# Side-chain changes in a minibinder against a BP74 N-terminal domain-containing protein

The target was a bacterial BP74 N-terminal domain-containing protein, possibly a single domain of it.

Target sequence: MPRYFAFMQREDQEFVFELTDEEKIAHARRILSGEEKQEVHVMGQIRPGAKSYNPGWDYHVLPDSVRFFQMAIEVCDANMQYVEDHLDEAGGAFLPGYYWCPWDSTLTREVAP

Starting binder: SMLDYEDYLPPRLREKFRELIENIENGRREEILRRLSKEDLNERRTKFLEVFNETGDEEVLIFNDIVNEAYDRAPQ

A model of the two together, with the target as the first chain:
Amino acid sequence: MPRYFAFMQREDQEFVFELTDEEKIAHARRILSGEEKQEVHVMGQIRPGAKSYNPGWDYHVLPDSVRFFQMAIEVCDANMQYVEDHLDEAGGAFLPGYYWCPWDSTLTREVAP
Amino acid sequence: SMLDYEDYLPPRLREKFRELIENIENGRREEILRRLSKEDLNERRTKFLEVFNETGDEEVLIFNDIVNEAYDRAPQ
Repeated sequence: MPRYFAFMQREDQEFVFELTDEEKIAHARRILSGEEKQEVHVMGQIRPGAKSYNPGWDYHVLPDSVRFFQMAIEVCDANMQYVEDHLDEAGGAFLPGYYWCPWDSTLTREVAP
Repeated sequence: SMLDYEDYLPPRLREKFRELIENIENGRREEILRRLSKEDLNERRTKFLEVFNETGDEEVLIFNDIVNEAYDRAPQ
């Protein structure tokens, strides 16, 4: 059963992503409870196109590509608004492989279905 | 050391990882990376992100940092 989680950067708007892998769902819940304190940042592959669970943005993260990580990765680090404004450039020099790894991000909540 | 990381990679990638690390340790990094086009370096950046995403081994990202520095310096 899919579950939904949100993260936030310095901006006021949340970014919501979907998880279907039970180990990743458990990992996200450990982040929110404070049990996990190291691998707390969200990475994944993005695609253009809004999803109903993430209506504020014109792109989404592929659920099967989500990984939590600790160390900043300059190559794929970009804030949500910058990605939105440069979405047509993603997958080339910008966000190679469509990998997006916003390090300055914090999981905020599990989103009700 | 960087050489300790090769056990975390699929066998085929271990050989490429070892070759790159040995070249860096022998001071040949600049010469090898300078020969690669910006497109080739971008493919390598993409591959290392893919490996990290699949394995979770943050030590693979050392390669990504090195290749990214070369990418930033490469001519168009």

All structures here were predicted, and every effect on binding was computed from the modelled interface rather than measured.

## Helices 4 and 5 and their junction

Round 1 changed the binder's T to W at position 55, in helix 4, and E to M at position 58, in helix 5. Predicted affinity was far lower than for the starting design, which remained the baseline, the design to beat. T55 had only grazed target R67, while E58 had rested against target M71, near the like charge of target E39. Removing that repulsion looked reasonable, but the variant could not be placed reliably on the target, so its new contacts were unknown.

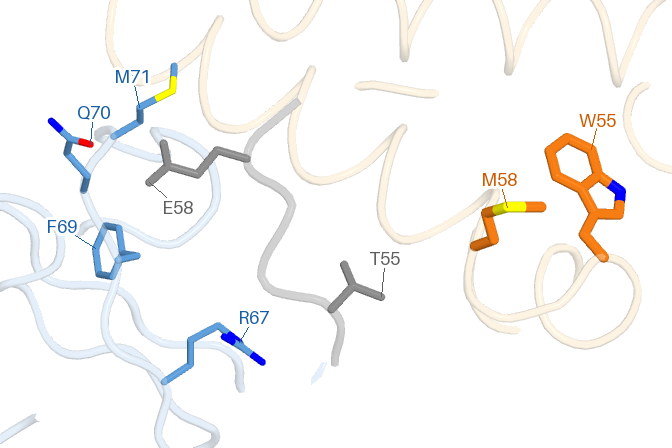
T to W at 55 and E to M at 58, overlaid on the baseline pose, with old side chains gray, new ones orange and target R67, F69, Q70 and M71 blue. Each close-up shows one of several predicted models, with close polar atoms joined by dashes; the discussion ignores those that don't recur across predictions.

Round 2 tried N to V at position 42 and E to W at 54, in helix 4, with L to F at 61, in helix 5. The result was a large predicted loss. N42 had hydrogen-bonded to the backbone of target G92, the E54 backbone had bonded to target R67, and L61 had touched target I73. No dependable complex emerged. Valine cannot make a side-chain hydrogen bond, though either new aromatic ring could also have been responsible.

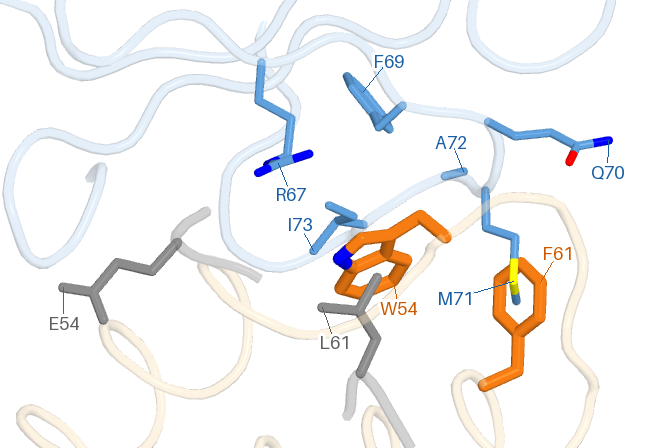
E to W at 54 and L to F at 61, overlaid on the baseline pose near target R67, F69 and I73.

Round 3 combined E to R at position 22, in helix 2, with N to Q at 42 and N to M at 53, in helix 4. It was predicted to bind much more weakly. Position 22 stayed off the interface, and Q42 kept the bond to target G92. N53 had lain against target M43 and Y99 and hydrogen-bonded to the backbone of target S65. Methionine kept the packing but lost that bond, a plausible cost. Binder T46 also lost target P96 and E54 its bond to target R67, although L61 reached target M71.

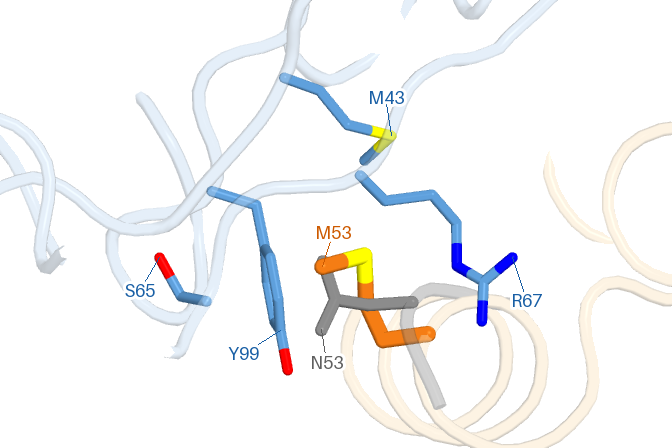
N to M at 53, with target M43, S65, R67 and Y99.

Round 4 made T to A at position 46 and N to A at 53, in helix 4, and D to R at 72, in helix 5. Predicted affinity was about the same, and the baseline stood. A46 still touched target P96, which binder R45 now reached too. A53 gave up target M43 and S65, and E54 lost its bond to target R67. Meanwhile, R72 turned a like-charge pairing with target E74 into a salt bridge, so gains and losses may have cancelled.

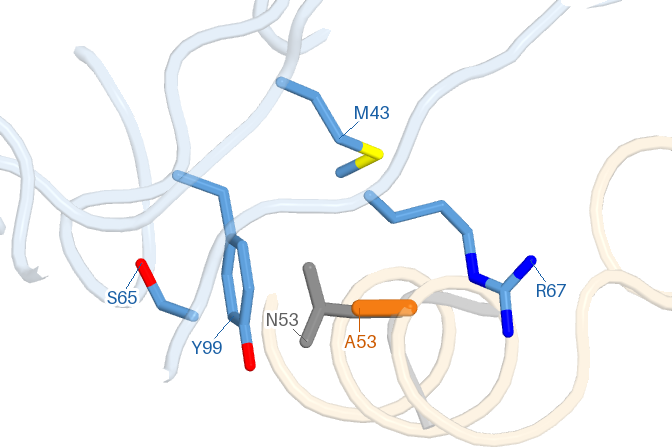
N to A at 53, beside target M43, S65, R67 and Y99.

Round 5 changed E to I at position 58 and N to D at 68, both in helix 5. The pair was expected to hurt badly. E58 had contacted target M71 and N68 target V75, but the variant had no convincing placement. One possible reason is that aspartate put a charge against a nonpolar valine, next to the acidic target E74.

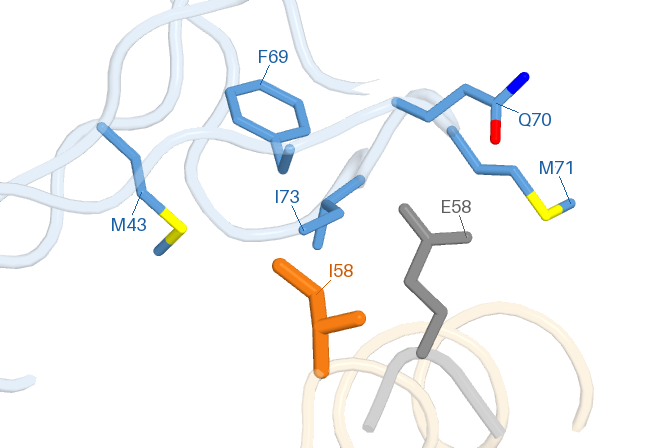
E to I at 58, with target F69, M71 and I73.

In round 6, the changes were N to W at position 53, T to D at 55 and L to M at 61. This was expected to be a far weaker binder. Its position on the target was uncertain, so the fate of the old contacts was too. Tryptophan in the spot where asparagine had bonded to target S65 was one suspect, but the changes beside target R67 and I73 could not be cleared.

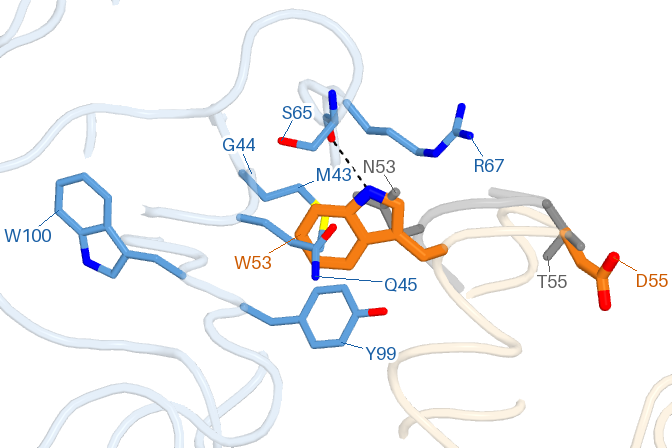
N to W at 53 and T to D at 55, near target M43, S65, R67 and Y99.

## Around target V75 and Y99

Round 7 introduced R to Y at position 45, in helix 4, and N to H at 64, in helix 5. Predicted affinity was much lower. R45 had lain along target V75 and hydrogen-bonded to the backbone of target A93, whereas N64 had only brushed target I73 and V75. The new complex was unresolved, but a rigid ring may be a poor substitute for arginine's long, flexible chain and polar tip.

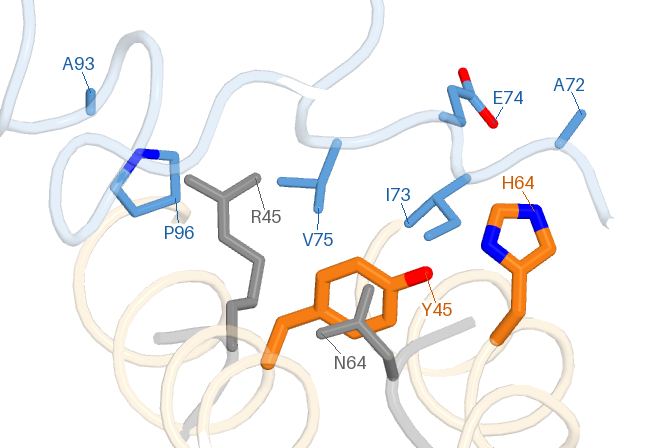
R to Y at 45 and N to H at 64, with target I73, V75, A93 and P96.

Round 8 paired L to V at position 49 with E to Q at 54, both in helix 4, for a large predicted loss. L49 had nestled among target V75, C76 and Y99, a patch that the shorter valine may fail to fill. E54 had bonded through its backbone, which glutamine shares. That pointed toward position 49, though there was no trustworthy structure to confirm it.

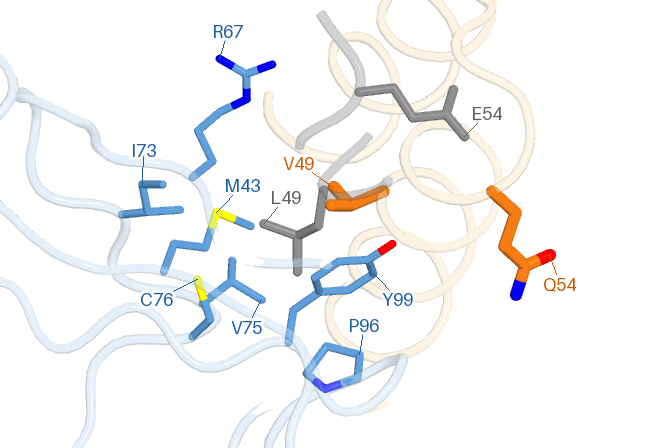
L to V at 49 and E to Q at 54, overlaid on the baseline pose near target R67, V75, C76 and Y99.

Round 9 changed R to M at position 45, F to I at 52 and N to G at 53, all in helix 4. The variant was predicted to bind far more weakly. F52 had sat among target M43, R67, F69 and I73. The changes removed that ring along with the hydrogen-bonding side chains at 45 and 53, and glycine can also loosen a helix. With no settled binding mode, these effects could not be separated.

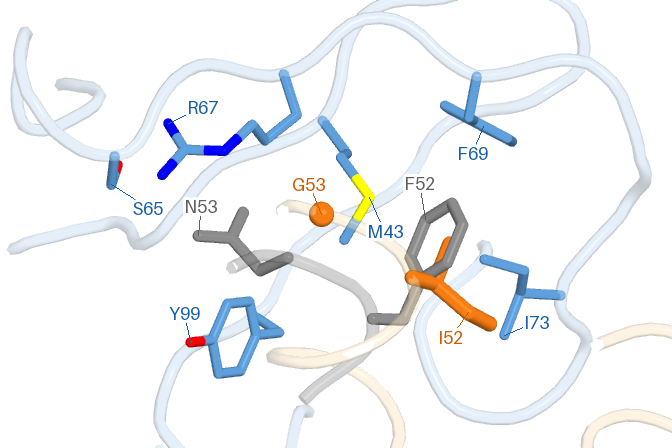
F to I at 52 and N to G at 53, with target M43, S65, F69 and I73.

Round 10 tested E to R at position 50 and E to H at 54, in helix 4. These were expected to hurt greatly. E50 had leaned on target Y99, and E54 had bonded to target R67. The variant's contacts could not be assigned, though losing acidic residues near a target arginine may have been unfavorable.

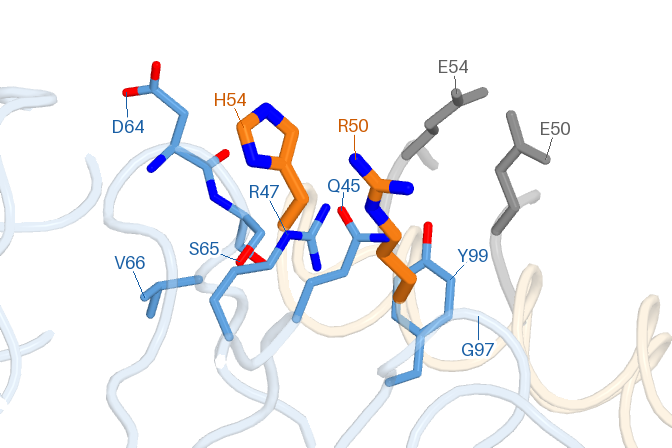
E to R at 50 and E to H at 54, overlaid on the baseline pose near target R47, D64, S65 and Y99.

Round 11 made N to L at position 64 and D to R at 72, in helix 5. The design was predicted to bind more tightly, and it became the baseline. Where N64 had hardly reached the target, leucine settled against target V75, a good nonpolar match. R72 again replaced repulsion from target E74 with a salt bridge, and binder L49 picked up target P96. Either change, or both, could account for the gain.

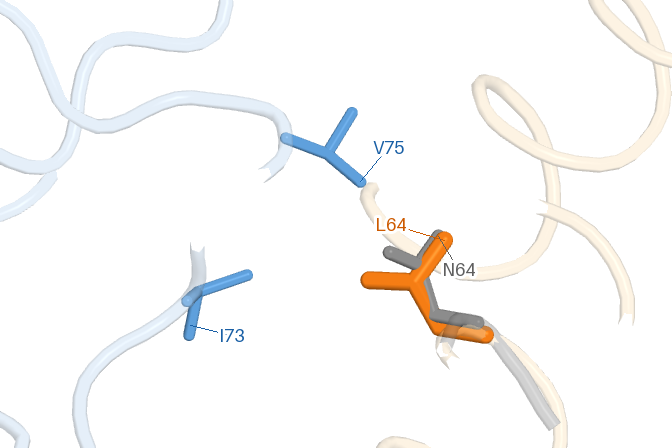
N to L at 64, beside target I73 and V75.

## Helix 4 and the target loop from G92 to G97

Round 12 tried R to F at position 45, N to E at 53 and L to V at 61. Predicted affinity fell far below the new baseline. No reliable arrangement was found. Phenylalanine could not supply arginine's bond to target A93, glutamate brought a charge to the site by target M43 and Y99, and valine had less reach toward target I73, any of which might have mattered.

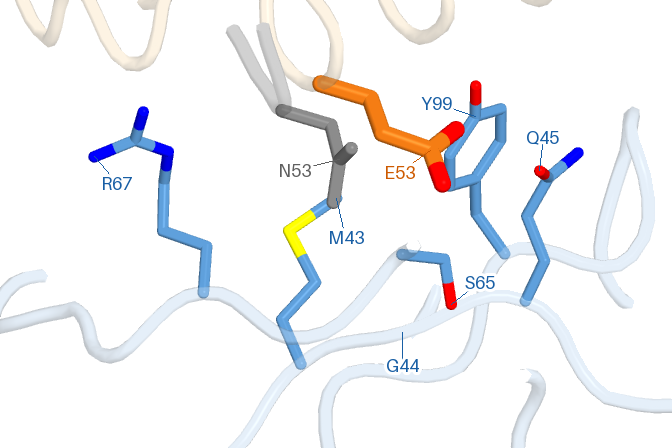
N to E at 53, overlaid on the baseline pose near target M43, S65, R67 and Y99.

Round 13 combined N to S at position 42 with R to Y at 45. It was expected to be a much weaker binder. The original side chains had held the target backbone at G92 and A93. The variant could not be positioned with confidence, perhaps because its grip on that loop was disturbed.

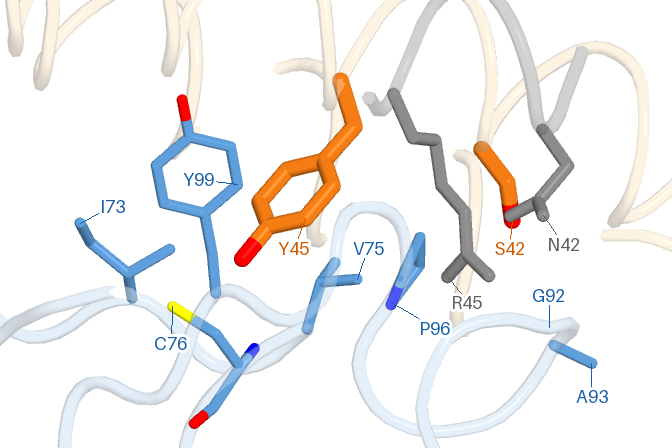
N to S at 42 and R to Y at 45, with target V75, G92, A93 and P96.

Round 14 changed R to E at position 12, in helix 2, along with R to F at 44 and T to A at 46, in helix 4. This was a large predicted gain, and all three entered the baseline. Neither 12 nor 44 made steady contact with the target, before or after. A46 touched target P96 as threonine had, and binder R45 took over from L49 against that proline. The contacts did not explain so large an effect. Alanine favors helices more than threonine does, so better support for the binder's fold was one possibility.

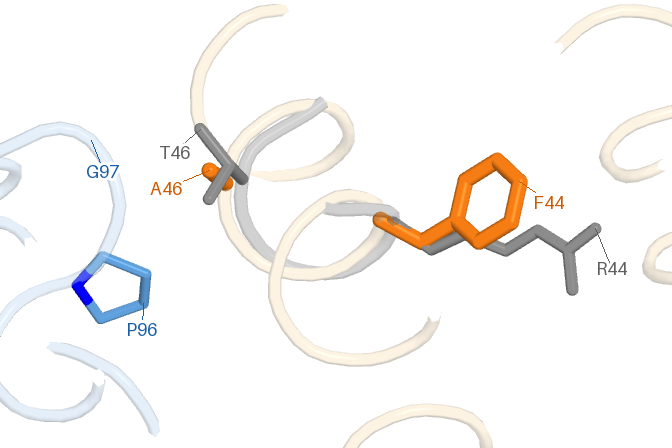
R to F at 44 and T to A at 46, with target P96 and G97.

Round 15 made A to V at position 46, N to G at 53 and, in helix 5, I to K at 62. Predicted affinity was lower than the baseline's. V46 reached target G97 as well as P96, and K62 newly touched target M71. However, G53 kept only its backbone bond to target R67, and binder E50 lost target Y99. The added contacts apparently did not make up for those lost.

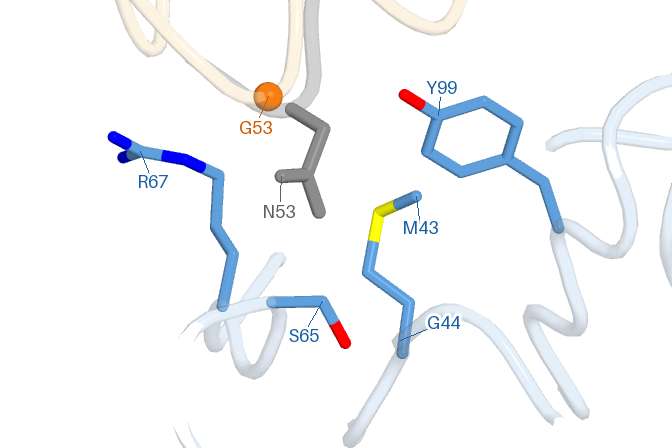
N to G at 53, near target M43, S65, R67 and Y99.

## The target strands at M43 and R67

Round 16 changed E back to R at position 12, K to R at 16 and N to F at 53. The variant was predicted to bind more weakly. Positions 12 and 16, in helix 2, had no steady target contact. F53 lay against target M43, G44 and Y99 without the bond to S65, and neighboring F52 lost its hold on target R67 and F69. The added ring may have displaced its neighbor, though the reversal at 12 could also have contributed.

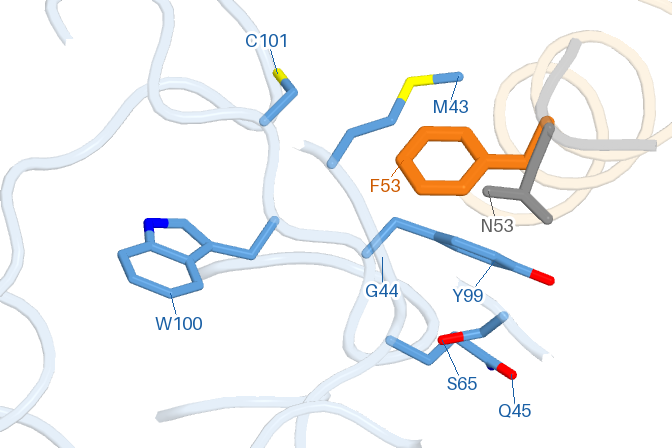
N to F at 53, with target M43, G44, S65 and Y99.

Round 17 paired E to Q at position 54 with Y to W at 71, in helix 5. Predicted affinity was essentially unchanged, and neither change was kept. Q54 preserved the backbone bond to target R67, and W71 made fuller contact with target A93 than tyrosine had, to no evident benefit. This tolerance of glutamine added to the suspicion that valine at 49 was the trouble in round 8.

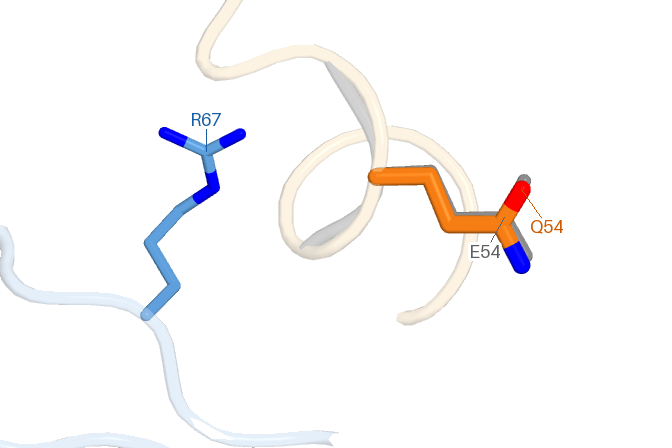
E to Q at 54, beside target R67.

Round 18 tested R to V at position 45 and N to W at 53. The outcome was a large predicted loss. V45 kept target P96 but lost V75 and the bond to A93. W53 retained a bond to target S65 and spread onto G44 and R67, yet binder F52 lost target R67. Binder L49 traded target C76 for V75, and L61 gained target M71. Broader contact at 53 seemingly could not offset the shorter side chain at 45 and the shifted neighbors.

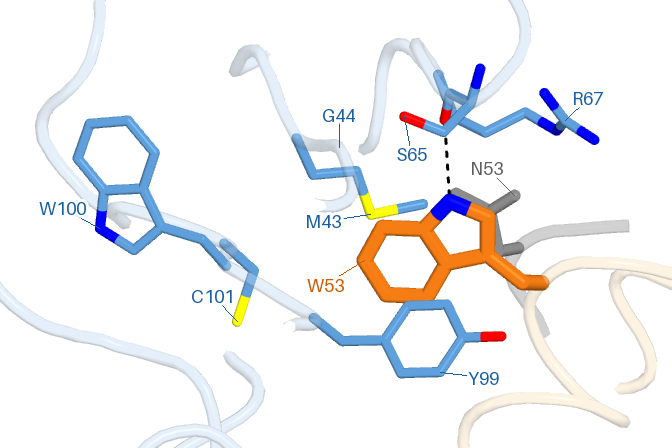
N to W at 53, with target M43, G44, S65, R67 and Y99.

Round 19 changed F to R at position 52 and E to R at 58. This was expected to be a far weaker binder. F52 had filled the largely nonpolar site at target M43, F69 and I73, and E58 had touched target M71. The modelled complex was too uncertain to read, but arginine at 52 would probably suit neither that site nor the positive charge of target R67.

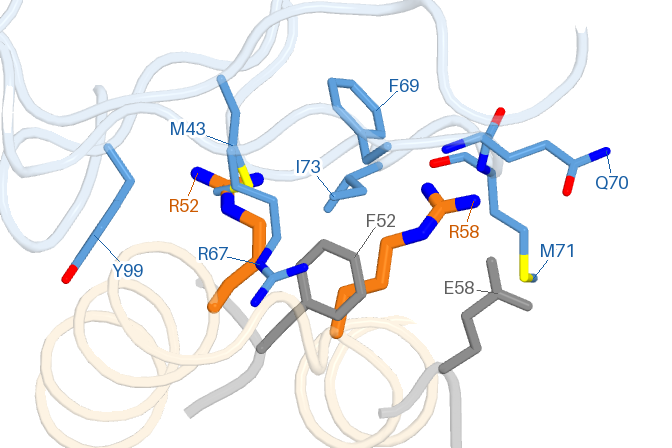
F to R at 52 and E to R at 58, overlaid on the baseline pose near target M43, R67, F69 and M71.

## The interface as a whole

The best design came from round 14. It carried E12, F44, A46, L64 and R72, had a confidently modelled interface, and was predicted to bind far more tightly than the start.

Final binder: SMLDYEDYLPPELREKFRELIENIENGRREEILRRLSKEDLNEFRAKFLEVFNETGDEEVLIFLDIVNEAYRRAPQ

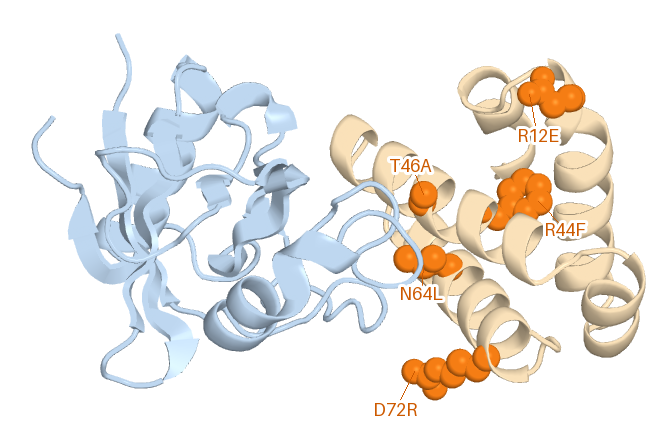
The final complex, with the target pale blue, the binder pale orange and side chains that differ from the start as orange spheres.

The predictions favored an interface carried by binder helices 4 and 5, although changes always came in groups, so each single-position preference is an inference. On helix 4, they favored hydrogen-bonding side chains facing the target backbone: N42 at G92, R45 at A93 and N53 at S65. Between these, L49 and F52 supplied nonpolar bulk against target C76 and Y99 and the site around target M43 and F69, while a small alanine at 46 sufficed against target P96. On helix 5, they favored leucines at 61 and 64 against target I73 and V75, a neutral N68, and a positive side chain at 72 opposite target E74.

The predictions argued against replacing R45, since every variant that did so showed a large predicted loss. They also disfavored variants that shortened L49, removed the ring at 52 or put an acid at 68. At 53, only alanine appeared in a variant that held level, so the compact, polar asparagine remained the favored choice over glycine, glutamate or anything bulky.